# Shaping a minibinder for a TetR family regulator

The target is a TetR family transcriptional regulator from Actinomycetes.

Target sequence: MNAAQTTPEPPRQDVSAKRADARRNRERVFAAALDVFAKYGLQGTVPQVAERAGVGKATVYRSYPTKEDLVEAVVRHRLADLDRTTAPVLAETAAAWAFDAYVPLLFDTLARDRLLSEVLAEARSTTHITPLLDLLADLMEQARAAGRVRPDATPLDLRVVLCGMCLQLVNLSERDPALWRRYAGLTIQALRP

Starting binder: MTEEEEAVTARLSARIRYSKVIKSLLQAIADVARSKYSPDAKEFEIELLEEPLEERIEALRRA

Here is the predicted structure of the unmutated complex.
Amino acid sequence: MNAAQTTPEPPRQDVSAKRADARRNRERVFAAALDVFAKYGLQGTVPQVAERAGVGKATVYRSYPTKEDLVEAVVRHRLADLDRTTAPVLAETAAAWAFDAYVPLLFDTLARDRLLSEVLAEARSTTHITPLLDLLADLMEQARAAGRVRPDATPLDLRVVLCGMCLQLVNLSERDPALWRRYAGLTIQALRP
Amino acid sequence: MTEEEEAVTARLSARIRYSKVIKSLLQAIADVARSKYSPDAKEFEIELLEEPLEERIEALRRA
Repeated sequence: MNAAQTTPEPPRQDVSAKRADARRNRERVFAAALDVFAKYGLQGTVPQVAERAGVGKATVYRSYPTKEDLVEAVVRHRLADLDRTTAPVLAETAAAWAFDAYVPLLFDTLARDRLLSEVLAEARSTTHITPLLDLLADLMEQARAAGRVRPDATPLDLRVVLCGMCLQLVNLSERDPALWRRYAGLTIQALRP
Repeated sequence: MTEEEEAVTARLSARIRYSKVIKSLLQAIADVARSKYSPDAKEFEIELLEEPLEERIEALRRA
């Protein structure tokens, strides 16, 4: 006796509803991940993301097999969002001044985003922030060519000063936006001629 | 340098900057494609990157 059975194809309307539900779940999971990791940094957990999204843990793991996969996706999109939100300022700012304009915007973001601040503080271990570091180096070079940054400054100097300040603010658990803005200014001042 | 020469230099600098951002976004898309994410998550992540990529391509065209 052959017990093979086929499942009836669902109506077209049901397929469209399932795709819409799946899309809403992906959007909720990702929005929850953004919130959880921004607030808790690397201490955020997949169970916290699932709970905030209103889905089971299995749903999250089905999309992102490990926590590290989810963190990577979040960092990627936070950097794309940073680029989108800072692009108007860079477009309206002369090249000589773009570094001075960008660094405070970056530090404002880091003050509100624990994950990004922790990842930037450990720049050695994460290749996903290389585009951000490259942009910063390019902006610093434009300022240097204009005489606004010391002529002997290097990309290594920028990384050590900027990431070092972020690391210490993170280690001290300092999240006050005014303090982060102060250290954005001090980063710029440390690189002046 | 003349004003014309300064304007050309500024446009070239802007185009170089936009080109680097476009390269970065294309690399991000490639990284998603090679990831261990589910196929549905890959599609979602790539869709999120397409809009900023199109915006930067348009900015380069106008610079």

All structures and binding effects described here are computed predictions, not measurements.

## 1. E45R

Binder Glu45, on helix 2, lies against target Phe30 and hydrogen-bonds to target Tyr64. What if it becomes arginine?

The change is predicted to destabilize the complex severely, so the starting binder remains the working design. No reliable binding arrangement emerges, perhaps because a long, positive side chain fits poorly near target Arg76.

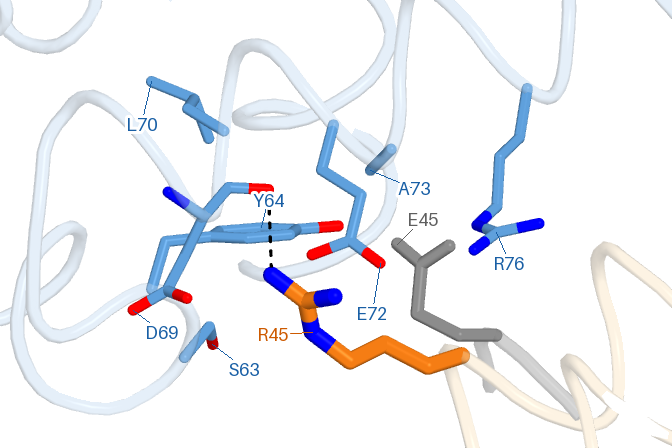
E45R near target Tyr64, Ala73 and Arg76, with the old side chain gray, the new one orange and target residues blue. Dashes in these pictures mark polar contacts in a single prediction; some don't hold up in repeat predictions, and the text doesn't count them.

## 2. E51M

Further along helix 2, binder Glu51 has no consistent target contact. How does methionine fare there?

Expected affinity falls sharply, and Glu51 stays. The mutant cannot be placed on the target with confidence, a result the contacts do not explain.

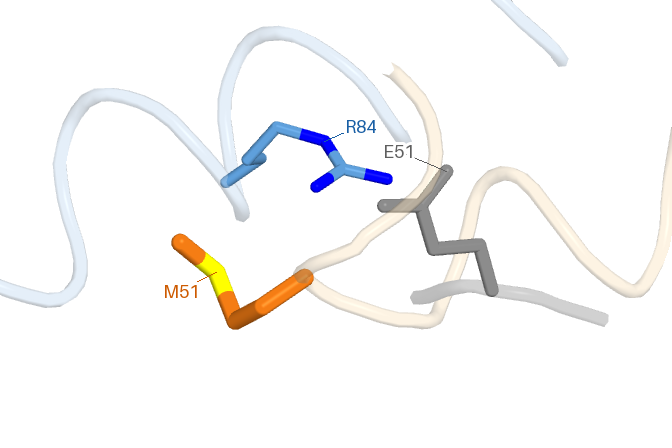
E51M overlaid on the earlier design's pose, beside target Arg84.

## 3. F44H and E45A

Binder Phe44 rests on target Glu27 and Phe30, while its neighbor Glu45 touches target Phe30 and Tyr64. What happens with histidine at 44 and alanine at 45?

The pair is expected to reduce affinity and is dropped. His44 keeps the same partners, but Ala45 loses its contacts. The missing hydrogen bond may matter, though either change could be responsible.

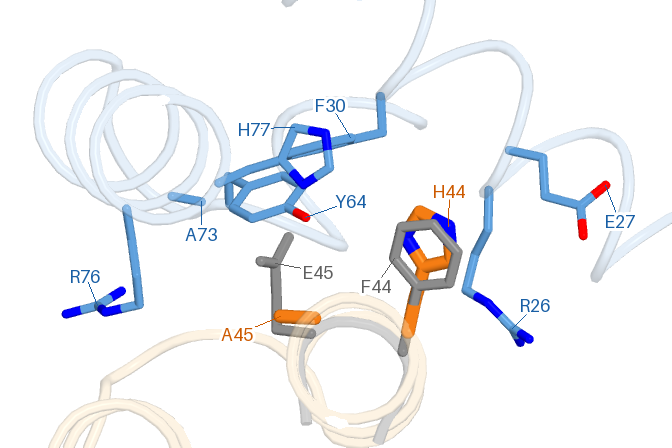
F44H and E45A with target Glu27, Phe30 and Tyr64.

## 4. Y37F

In the binder's loop, Tyr37 nestles against target Tyr64, Asp69 and Ala73, hydrogen-bonding to Glu72, Arg76 and the backbones of Asp69 and Ala73. What does removing its hydroxyl do?

It is predicted to destabilize the complex, so tyrosine stays. Phe37 preserves the packing without the hydrogen bonds, suggesting that polar interactions add to what the ring provides.

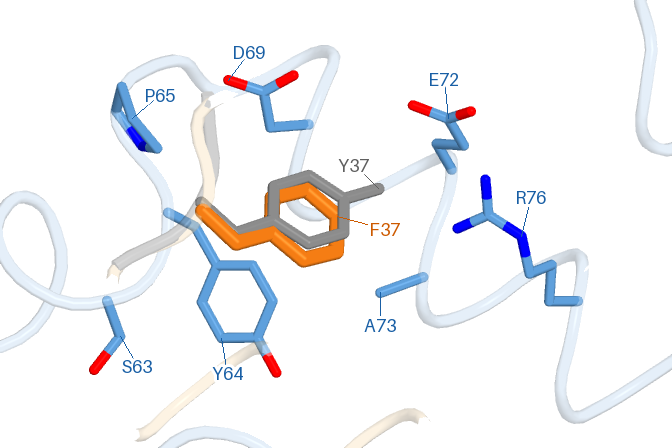
Y37F among target Tyr64, Asp69, Glu72, Ala73 and Arg76.

## 5. P52Q

Binder Pro52, in helix 2, only grazes target Arg84. Does glutamine make a difference?

Predicted stability is about the same, and the change is not kept. Gln52 meets target Ala80, and binder Tyr18 and Glu45 gain contacts with target Ala91 and Arg76, respectively. Losses may offset this: binder Tyr37 gives up its bonds to the target backbone, and binder Leu48 leaves target Phe30.

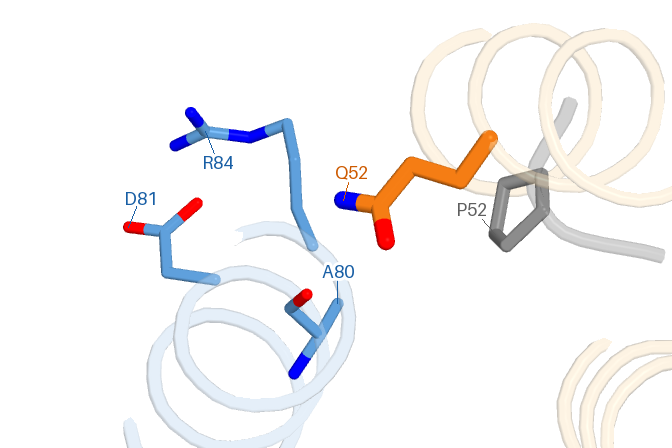
P52Q beside target Ala80, Asp81 and Arg84.

## 6. L26R and A33R

Neither Leu26 nor Ala33, on binder helix 1, steadily touches the target. What if both become arginine?

Together they are expected to enhance affinity, and this mutant becomes the working design. Neither arginine makes a lasting target contact, so direct interactions do not explain the gain. Altered surface charge or helix stability might contribute.

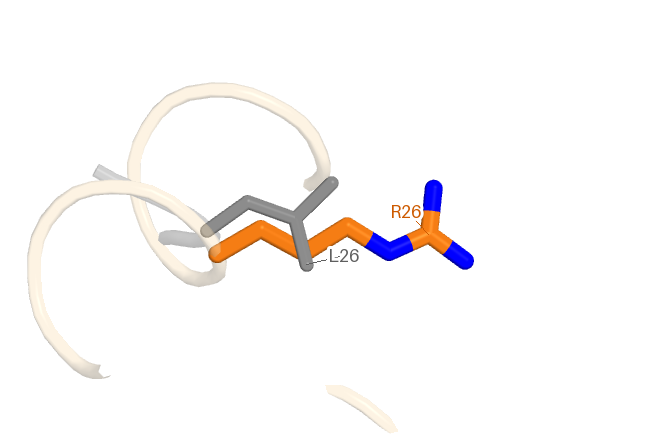
L26R, with no target residue close enough to draw.

## 7. A28V

Binder Ala28, on helix 1, sits against target Arg76. How does the larger valine compare?

Valine is predicted to destabilize the complex greatly, so alanine is retained. The mutant has no dependable pose. A branched side chain may crowd this spot, and valine also favors helices less than alanine does.

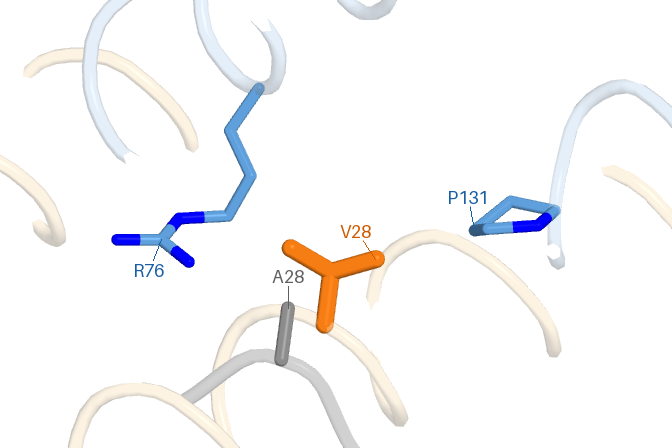
A28V with target Arg76 and Pro131.

## 8. E43N and F44I

Binder Glu43 has no regular partner, while Phe44 now touches target Arg26, Glu27 and Phe30. What follows from asparagine at 43 and isoleucine at 44?

A large reduction in affinity is expected, and neither change is kept. Asn43 remains unengaged and Ile44 loses target Phe30, although binder Asp40 gains a salt bridge to target Arg26. Lost aromatic packing is a plausible cause, but it is not isolated here.

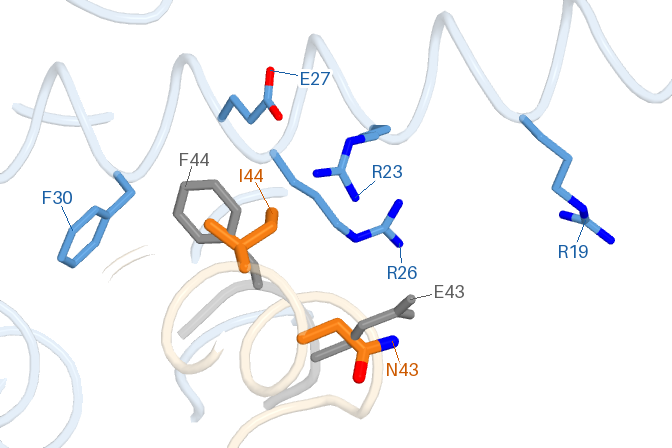
E43N and F44I near target Arg26, Glu27 and Phe30.

## 9. Y37H and E55R

Binder Tyr37 packs and hydrogen-bonds around target Asp69, and Glu55, on binder helix 2, forms a salt bridge with target Arg84. What if they become histidine and arginine, respectively?

Expected affinity hardly moves, and the working design stands. His37 retains target Tyr64 and Asp69, including the backbone hydrogen bond, but loses Glu72, Ala73 and Arg76. Arg55 loses the bridge. Binder Glu45 may compensate by engaging target Ala73 and Arg76.

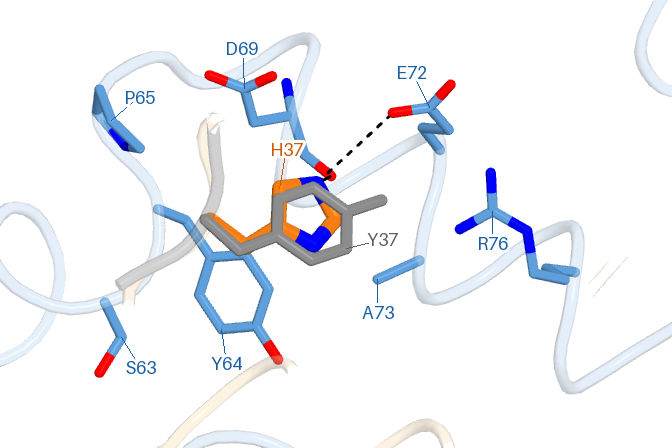
Y37H among target Tyr64, Asp69, Glu72 and Arg76.

## 10. S38D and E45R

Binder loop residue Ser38 lies against target Ser63, their backbones hydrogen-bonded, while binder Glu45 bonds to target Tyr64. How does aspartate at 38 combine with arginine at 45?

The complex is predicted to be strongly destabilized, and both changes are discarded. The binder's placement becomes uncertain. Since E45R alone did the same, little can be inferred about Asp38.

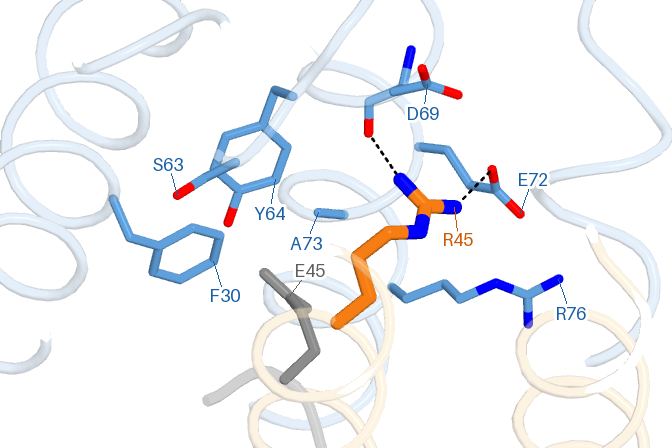
E45R with target Phe30, Tyr64 and Arg76.

## 11. E45N

Binder Glu45 still hydrogen-bonds to target Tyr64. What about the shorter, neutral asparagine?

This change is predicted to stabilize the complex and joins the working design. Asn45 keeps the hydrogen bond, while target Arg26 trades packing with binder Phe44 for a salt bridge with binder Asp40. The site seems to suit a compact polar group, with no need for charge.

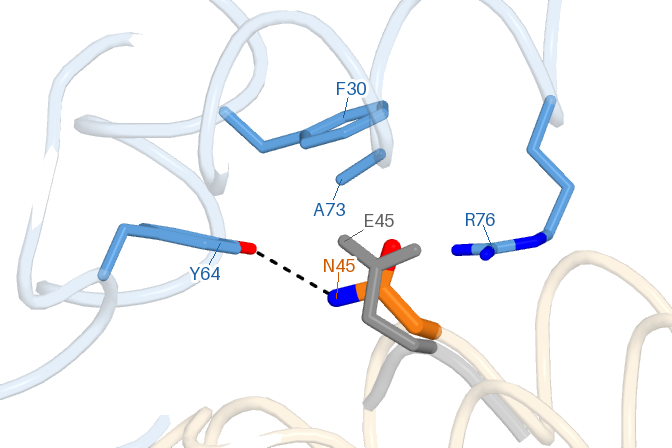
E45N beside target Phe30, Tyr64, Ala73 and Arg76.

## 12. Y18F and N45L

Tyr18, on binder helix 1, brushes target Ala91, and the new Asn45 bonds to target Tyr64. How do nonpolar phenylalanine at 18 and leucine at 45 fare?

They are expected to reduce affinity greatly and are set aside. Phe18 remains marginal, binder Arg17 gains a hydrogen bond to target Gln142, and Leu45 touches target Phe30, Tyr64 and Ala73. That packing probably cannot replace the bond to Tyr64, though Y18F may also contribute.

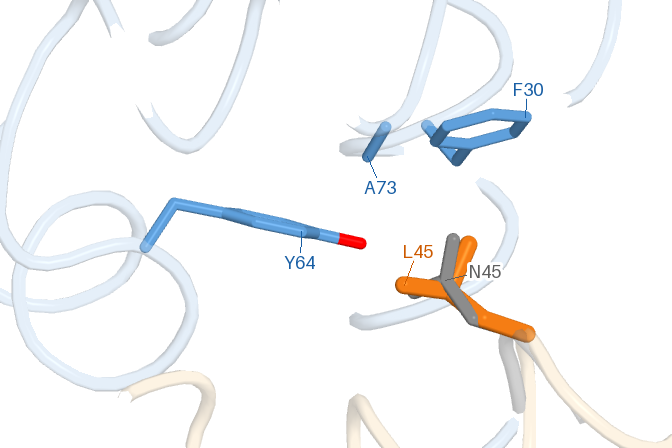
N45L with target Phe30, Tyr64 and Ala73.

## 13. Y37E

Binder Tyr37 holds its ring against target Tyr64, Asp69 and Ala73, with its hydrogen bonds intact. What does glutamate do here?

Severe destabilization is predicted, so Tyr37 remains. No convincing bound structure appears. Glutamate removes the ring and would bring negative charge near target Asp69 and Glu72, both likely drawbacks.

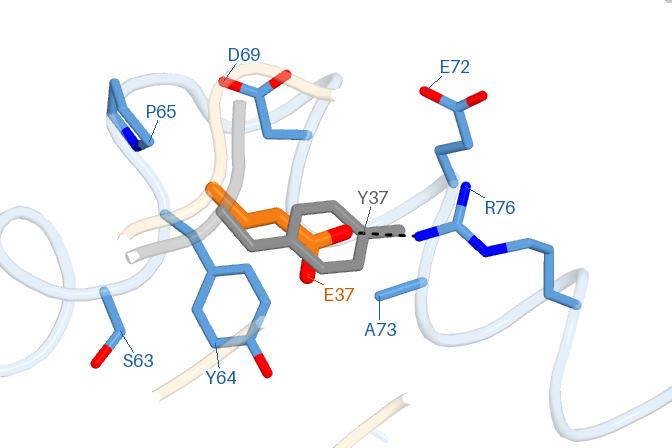
Y37E near target Tyr64, Asp69 and Glu72.

## 14. A10N and S13F

Early in binder helix 1, Ala10 lacks a steady partner and Ser13 just skims target Ala95. What comes of asparagine at 10 and phenylalanine at 13?

Enhanced affinity is expected, and both enter the working design. Asn10 contacts target Ala94 and hydrogen-bonds to the Ala95 backbone, while Phe13 covers target Ala95 and Gln142. The larger side chains appear to extend the interface, though their separate contributions are unknown.

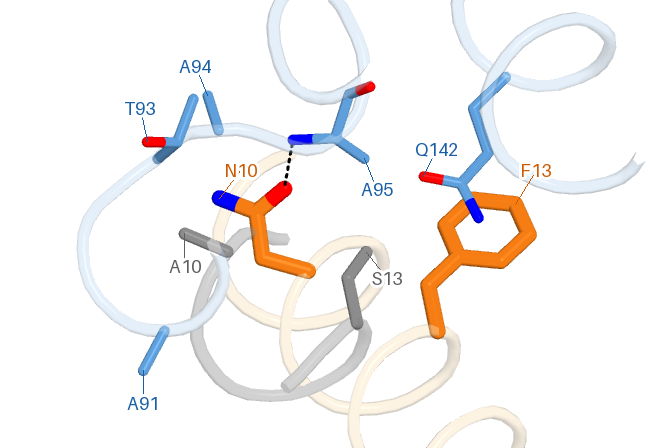
A10N and S13F with target Ala94, Ala95 and Gln142.

## 15. V8A and K36G

Val8, on binder helix 1, has no consistent contact, whereas loop residue Lys36 leans on target Pro65. What if they shrink to alanine and glycine, respectively?

Predicted stability is essentially unchanged, and neither is adopted. Ala8 stays unengaged, Gly36 scarcely reaches Pro65, and binder Tyr37 loses its bond to target Glu72. Those contacts seem dispensable here.

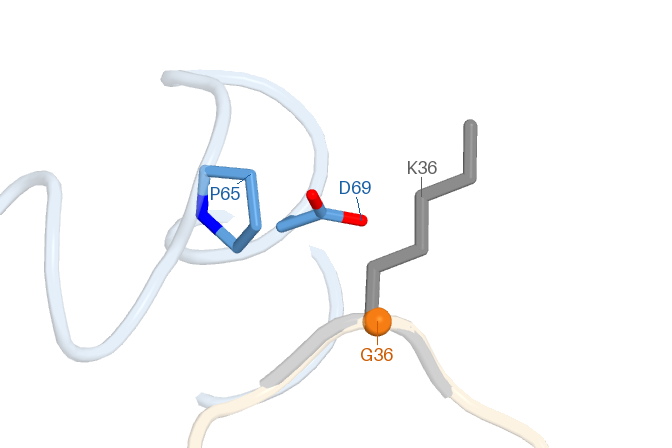
K36G beside target Pro65 and Asp69.

## 16. V8A and D40E

Asp40, on binder helix 2, packs and forms a salt bridge with target Arg26. What if it lengthens to glutamate while the noncontacting Val8 becomes alanine?

Affinity is expected to stay similar, leaving the working design in place. Glu40 touches Arg26 without the bridge, and binder Tyr37 again loses target Glu72, suggesting that neither interaction is decisive.

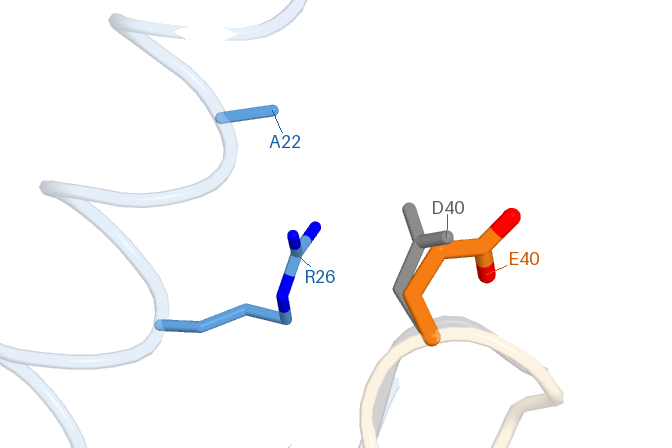
D40E with target Ala22 and Arg26.

## 17. V8A

Binder Val8 still has no steady partner on the target. What does alanine do on its own?

The change is predicted to be roughly neutral and is not carried forward. Ala8 makes no lasting contact either, consistent with a position outside the interface.

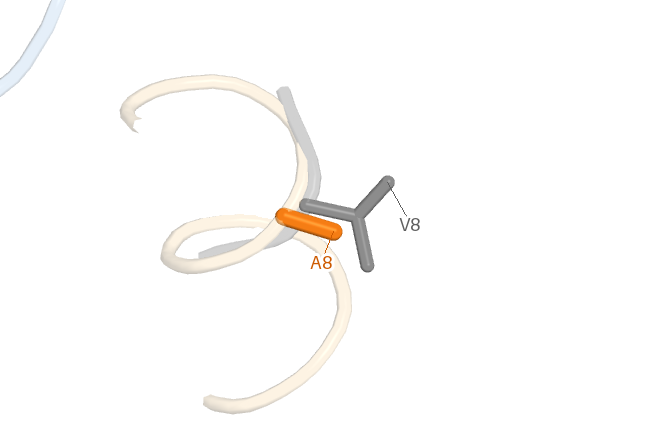
V8A, with no target residue near enough to show.

## 18. R17L and F44K

Arg17, on binder helix 1, lies along target Leu90 and Leu135, and binder Phe44 rests on target Glu27 and Phe30. How do leucine at 17 and lysine at 44 compare?

The pair is predicted to destabilize the complex heavily and is rejected. Leu17 shifts to target Leu139 and Lys44 loses Phe30, while binder Glu55 gains packing with target Arg84. Losing the ring may again be costly, but R17L could share the blame.

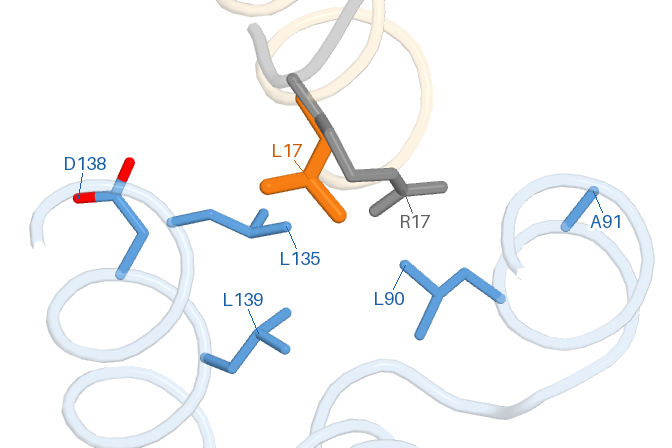
R17L among target Leu90, Leu135 and Leu139.

## What this target wants from a binder

The best design is mutant 14, carrying A10N, S13F, L26R, A33R and E45N. Its interface is confidently modelled, and its expected affinity is far above that of the start.

Final binder: MTEEEEAVTNRLFARIRYSKVIKSLRQAIADVRRSKYSPDAKEFNIELLEEPLEERIEALRRA

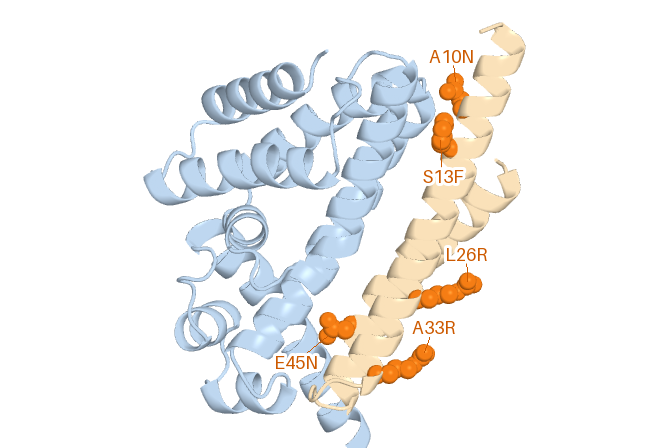
The final complex, with the target pale blue, the binder pale orange and side chains that differ from the start as orange spheres.

The predictions favor a polar aromatic residue at binder position 37, with tyrosine reaching target Tyr64, Asp69, Ala73 and Arg76. They also favor a compact hydrogen-bonding side chain at 45 for target Tyr64, and a small one at 28 against target Arg76.

Paired changes support phenylalanine at binder position 44 against target Phe30, Asn10 with Phe13 around target Ala95, and, for unclear reasons, arginines at binder positions 26 and 33.

In the binder, the predictions argue against glutamate or phenylalanine at 37, valine at 28, arginine at 45, and probably nonpolar residues at 45 or nonaromatic ones at 44. They also favor keeping Glu51, which initially seemed idle but forms a salt bridge with target Arg84 in the final model.